# Designing a nanobody against a colicin D immunity domain protein

The target is a colicin D immunity protein domain-containing protein from Nitrospira sp.: MNYRTQLMKRIEALLSGQCSVEEFRENYYYYFLEEVPDDALDDDELYFFGDIQEMLDQTADDLDEEHRKHGWMSNEEYIAWVRKDLEAFLMGKYDPSGKEK

The starting nanobody, numbered sequentially along its chain: QVQLVESGGGLVQAGGSLRLSCAASGRNLSIYGVGWFRQAPGKEREIVGAITRSARSTYYADSVRGRVTISRDYAQNTVYLQMNSLKPEDTAVYYCAASLGSIRYLLGGEEAYKYWGQGTQVTVSS

Predicted structure:
């Protein structure tokens, strides 16, 4: 089983519009947490794929000012964020700390 | 495989403070969220709090609300539990545990956590 390929397929389905964020939450979140052995990926892969699932907990369509203050994003913003992070990861420029440049 | 070792437990008077440490080896703890649990004599093990791998989200149980803070030191591969205003009811063995999940999953119970420390005893005298 190539777990990286399976995770990438799920992300690509989200970015292409083949699945909604809600479907992605069911298909990606639990797959990453319960099906993928953590020794099947290297640390950079675990950081990247882990960030994708972590931000889902701070994503919703109906955000108020308090959500925004705490870094929540809309579903549309999440998709854009995922696209940007994937691009960085594929180019070898992904920074797990996210803020150290 | 990550190995976790708790430290910092001991005997303290009510009203005192302790800082517990969860030191990791074998793998970088920053790929994991960490939960702190405790088990008092004759009671079931309960969550005290949790912190996500990025430290963007934390959770604290109502029983410790306002008295504990969880933080991470990425350079030392360690997560801390700062406990203030300790009460005799806080007497327990304290455990740290690691999981790949984010905050919702970290709150799903003990089964969400793959890796566990052996525990450190905290005793709060009246």

Every structure and binding effect described here is predicted by computation, not measured.

## 1. G101→F/R104→V

With the starting nanobody as template, what does G101→F/R104→V do in CDR3? The design ranks lower. Binder G101 only grazes target L33 and Q53, while R104 makes a salt bridge and a backbone hydrogen bond to target D57. The edited binder cannot be placed reliably, and neither edit can be singled out.

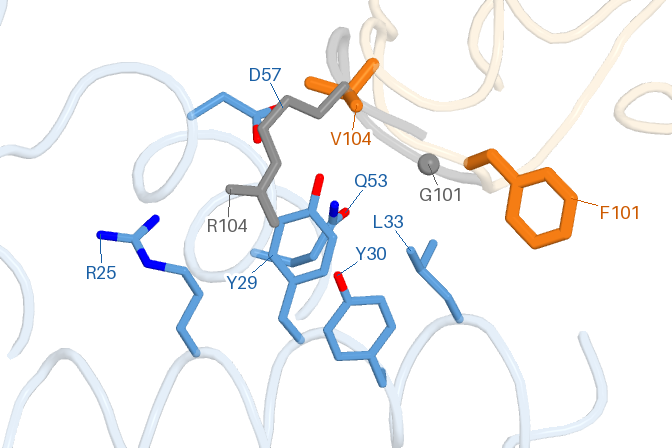
G101→F/R104→V near target L33, Q53 and D57, with old side chains gray, new ones orange and target residues blue. The close-ups each come from a single predicted structure, whose polar contacts are dashed; the text follows the consensus of the predictions, so the two can differ.

## 2. R53→N/S102→N

How do asparagines fare in CDR2 and CDR3? R53→N/S102→N is predicted to destabilize the complex greatly. In the template, R53 lies against target Y47 and G50, and S102 hydrogen-bonds to target Q53 and D57. The new pose is too uncertain to show what replaces these contacts.

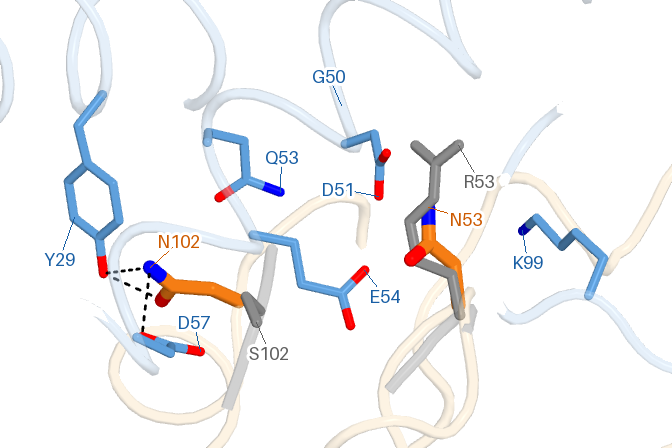
R53→N/S102→N near target G50, Q53, E54 and D57.

## 3. N28→S/E111→G

Does N28→S/E111→G, in CDR1 and CDR3, matter? The pair is predicted to be neutral and is not kept. Binder S28 gains a hydrogen bond to target Y47, which N28 only brushes, while position 111 has no lasting target contact with either residue. An extra hydrogen bond need not improve a design.

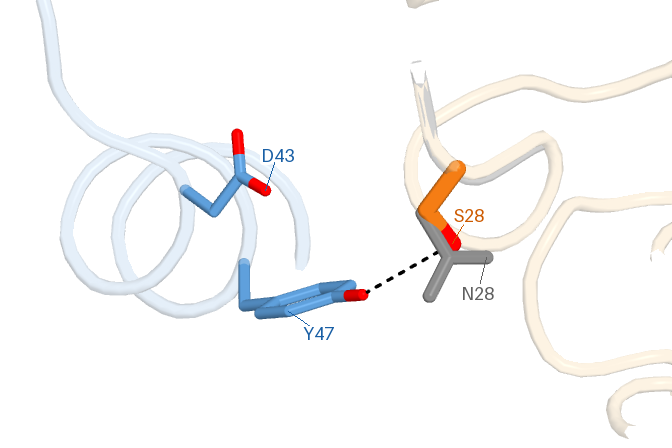
N28→S beside target D43 and Y47.

## 4. S102→K

Would a positive charge in CDR3 suit this acidic target? S102→K is predicted to bind more weakly. The lysine rests against target L33, finds no salt bridge, and gives up the serine's hydrogen bonds to target Q53 and D57. Binder Y32 also loses its bond to target D38, suggesting that the long side chain shifts the whole fit.

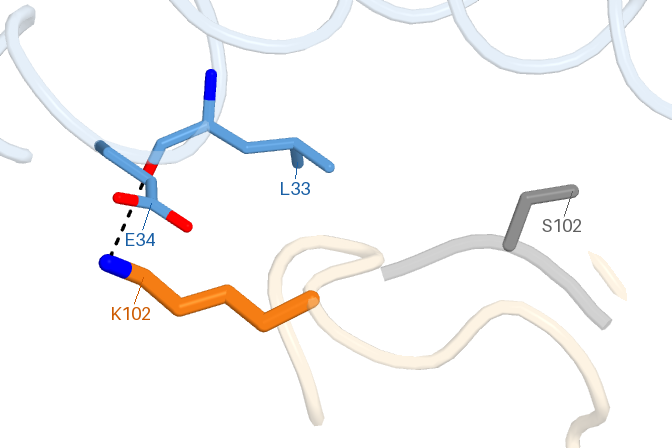
S102→K near target L33 and E34, with the old binder laid onto the new pose.

## 5. S102→L/Y115→I

What about two aliphatic side chains in CDR3? S102→L/Y115→I ranks far lower. It removes the hydroxyls that bond binder S102 to target D57 and binder Y115 to target D38. No dependable pose emerges, so each edit's share is unknown.

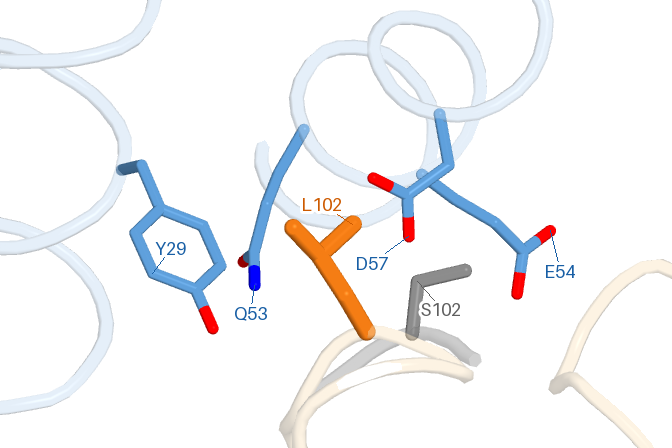
S102→L near target Y29, Q53, E54 and D57.

## 6. K114→Q

Can CDR3 spare a charge? K114→Q is expected to be a weaker binder. The lysine makes only glancing contact with target D38, and the glutamine has no steady partner. Lost attraction to that aspartate is a plausible cause, though binder R53 also drops its hydrogen bond to the target's L46 backbone.

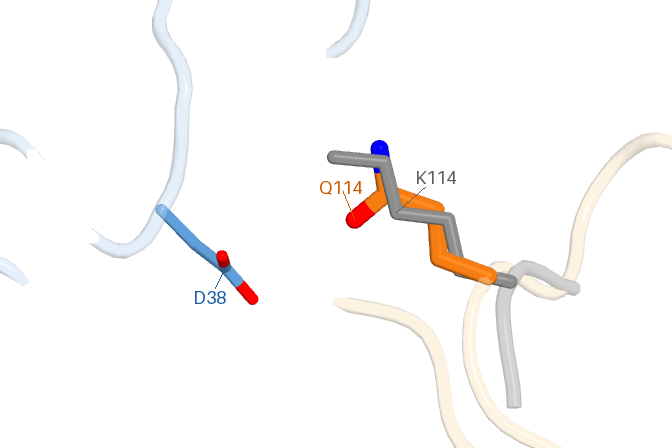
K114→Q beside target D38.

## 7. Y115→F

How much does a tyrosine hydroxyl in CDR3 contribute? Y115→F ranks about the same, and the template is unchanged. The ring still lies against target D38, so the lost hydrogen bond to that residue appears dispensable.

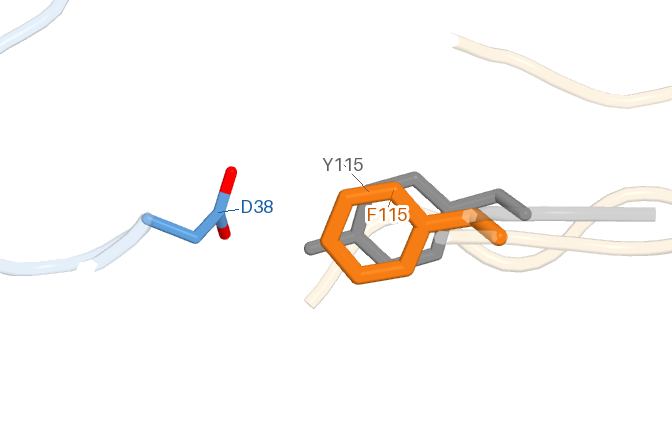
Y115→F beside target D38.

## 8. S102→G

What if binder position 102 has no side chain? S102→G is predicted to bind much more tightly and becomes the template. Glycine keeps the backbone hydrogen bond to target Q53 but gives up the serine's contacts with target E54 and D57, while binder T52 now settles against that glutamate. Every design with a larger residue here ranks lower, so limited room or a need for glycine's flexible backbone is the likely explanation.

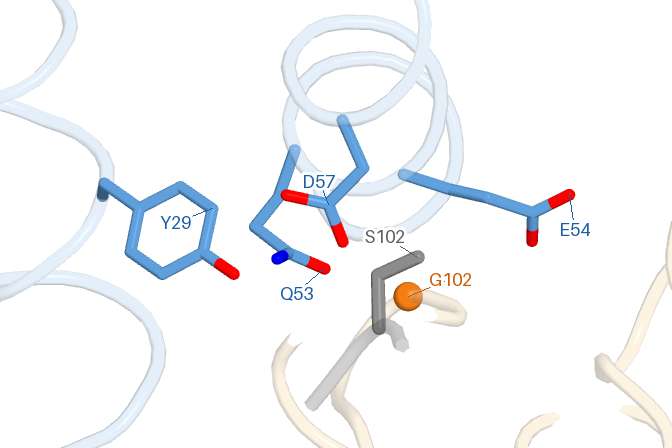
S102→G near target Y29, Q53, E54 and D57.

## 9. R53→Y

Can an aromatic ring replace an arginine in CDR2? R53→Y is predicted to be deleterious. In the current template, R53 forms a salt bridge with target E54. Tyrosine touches target Y47, E54 and K99 and hydrogen-bonds to D51, but these contacts apparently do not make up for the charge pair.

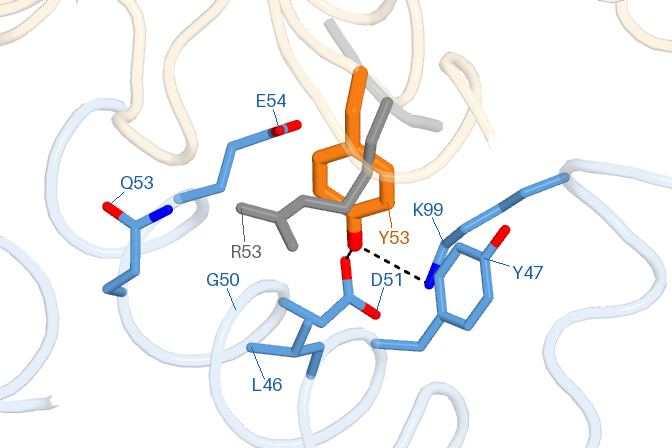
R53→Y among target Y47, D51, E54 and K99.

## 10. S30→R/I31→T

What follows from S30→R/I31→T in CDR1? The pair is predicted to stabilize the complex and joins the template. Where S30 skims target Y47, R30 lies along it and forms a salt bridge with target E100. Binder T31 keeps the isoleucine's contacts with target D43, L46 and Y47, and binder T52 adds a hydrogen bond to target E54. The salt bridge may explain the gain, but neither edit is tested alone.

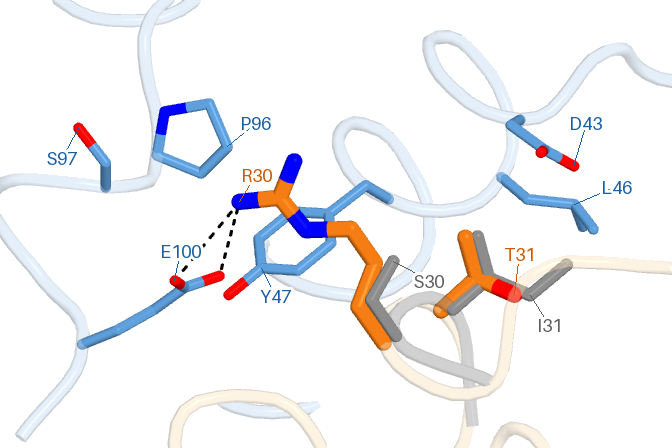
S30→R/I31→T near target D43, L46, Y47 and E100.

## 11. T52→G

How does glycine fare in CDR2? T52→G is expected to be a far weaker binder. The threonine both presses against target E54 and hydrogen-bonds to it, whereas glycine hardly reaches it. Binder R53 also moves its salt bridge from target E54 to D51, so the threonine probably helps hold this loop on the glutamate.

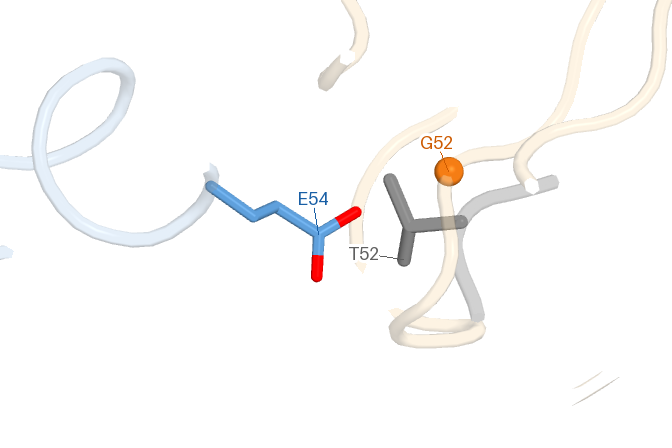
T52→G beside target E54.

## 12. Y105→W

What does a larger ring do in CDR3? Y105→W ranks higher and is carried forward. Tyrosine touches target Y29, Y30 and L33 and hydrogen-bonds to E34. Tryptophan loses that bond and the Y29 contact, lying instead across target Y30, L33 and E34. Its broader face presumably covers this partly hydrophobic patch better.

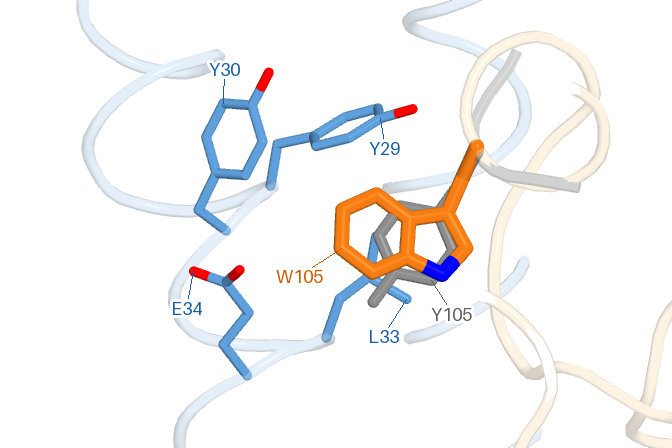
Y105→W against target Y29, Y30, L33 and E34.

## 13. L100→R

Should a CDR3 leucine give way to a charge? L100→R is predicted to bind more weakly. Leucine nestles against target F32 and L46. Arginine gains a salt bridge with target D38 and hydrogen bonds to the target's F32 and V36 backbone, but leaves L46, and binder T52 loses its hydrogen bond to target E54. The hydrophobic fit seems worth more than the new polar contacts.

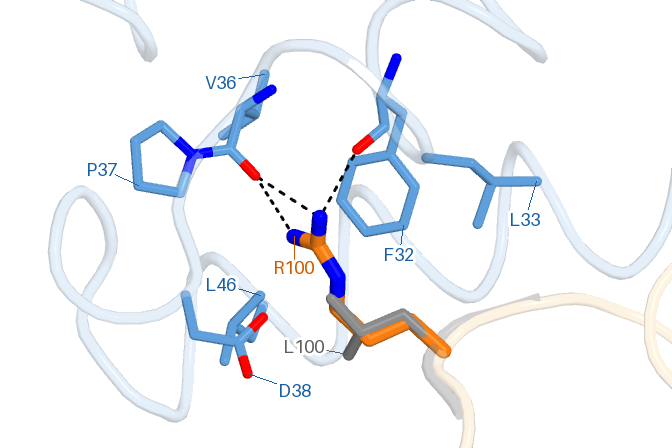
L100→R among target F32, V36, D38 and L46.

## 14. R104→K

Does the choice of basic residue matter in CDR3? R104→K is predicted to be neutral, and arginine stays. Both residues lie against target D57 and hydrogen-bond to it through their backbone, which suggests that the arginine's tip is not essential.

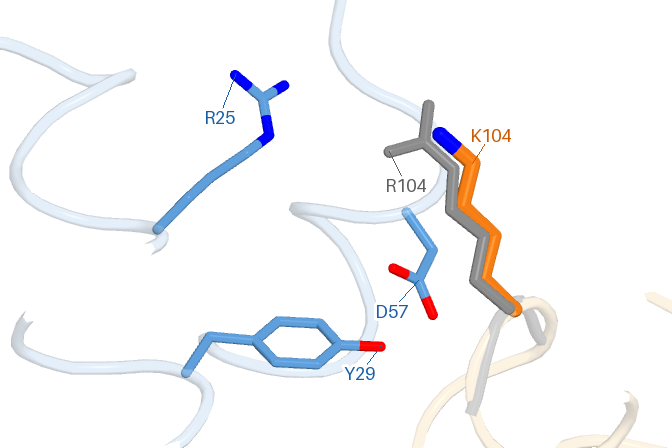
R104→K near target R25, Y29 and D57.

## 15. G101→T

What happens when binder position 101 is edited alone? G101→T ranks far lower. Glycine makes only light contact with target L33 and Q53, yet with threonine no trustworthy pose is found. Together with the earlier design containing phenylalanine here, this suggests that a side chain crowds the interface or distorts CDR3.

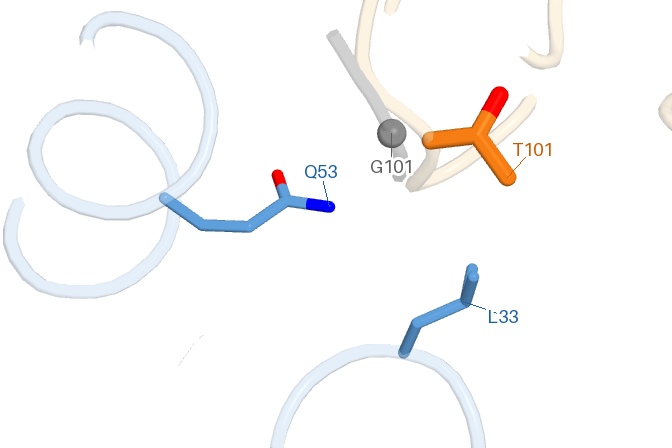
G101→T near target L33 and Q53.

## 16. R53→W

How does tryptophan compare with arginine in CDR2? R53→W is predicted to be strongly deleterious. The ring meets target Y47, D51 and P96, but loses contact with G50 and reduces the E54 salt bridge to a hydrogen bond. Asparagine, tyrosine and tryptophan all lack arginine's charge, which may be why each design containing them here falls behind.

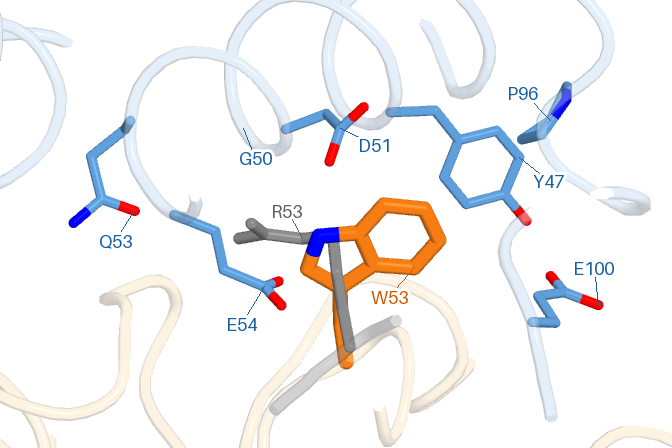
R53→W among target Y47, G50, D51, E54 and P96.

## 17. R27→H/T31→R

Can an arginine move within CDR1? R27→H/T31→R is predicted to destabilize the complex. Binder R31 takes over R27's salt bridge with target D43 and its hydrogen bonds to the target's D38 and L41 backbone. However, H27 holds no stable contact, and binder L100 pulls away from target F32. Reproducing the bonds seems insufficient when the surrounding fit suffers.

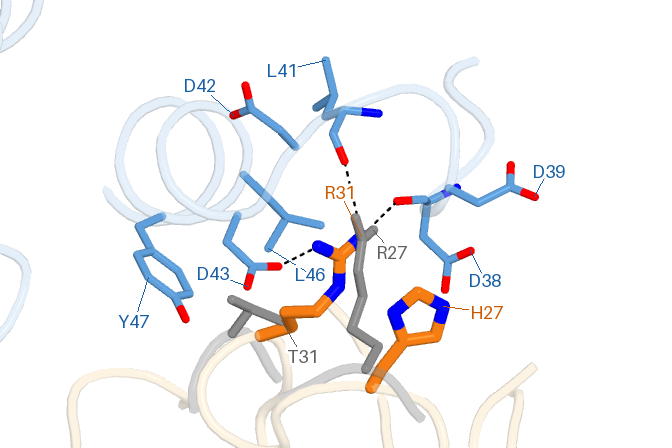
R27→H/T31→R near target D38, L41, D43 and L46.

## What this target wants from a binder

The best design carries S30→R/I31→T/S102→G/Y105→W and ranks far higher than the start, with a confidently predicted interface.

Its sequence is: QVQLVESGGGLVQAGGSLRLSCAASGRNLRTYGVGWFRQAPGKEREIVGAITRSARSTYYADSVRGRVTISRDYAQNTVYLQMNSLKPEDTAVYYCAASLGGIRWLLGGEEAYKYWGQGTQVTVSS

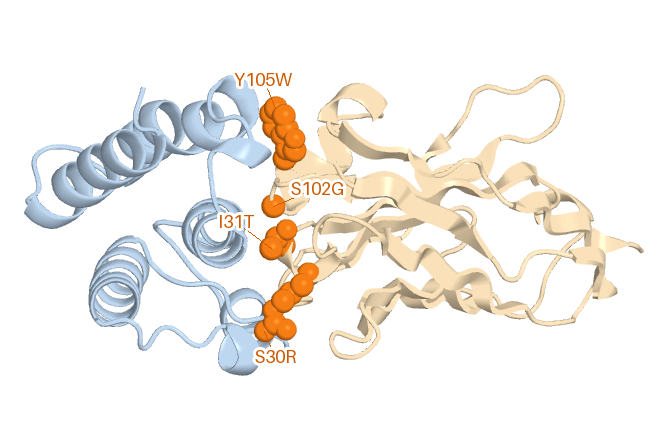
The final complex, with the target pale blue, the binder pale orange and the side chains that differ from the start as orange spheres.

The predictions favor positive charges placed against particular target carboxylates: binder R27 at D43, R30 at E100, R53 at E54, R56 at D51 and E54, and K114 at D38. Binder T52 supports the hold on target E54 with a small polar side chain.

In CDR3, they favor glycine at binder positions 101 and 102, in a stretch whose backbone hydrogen-bonds to target Q53 and D57. On either side, hydrophobic residues do best: L100 against target F32 and L46, and W105 across target Y30, L33 and E34. Binder position 104 accepts arginine or lysine, and 115 accepts tyrosine or phenylalanine.

The predictions argue against side chains at binder positions 101 and 102, aromatic rings at 53, and stripping away T52 or the charge of K114. Although the target is acidic, they also disfavor adding a positive charge where it displaces a good hydrophobic contact, as at L100.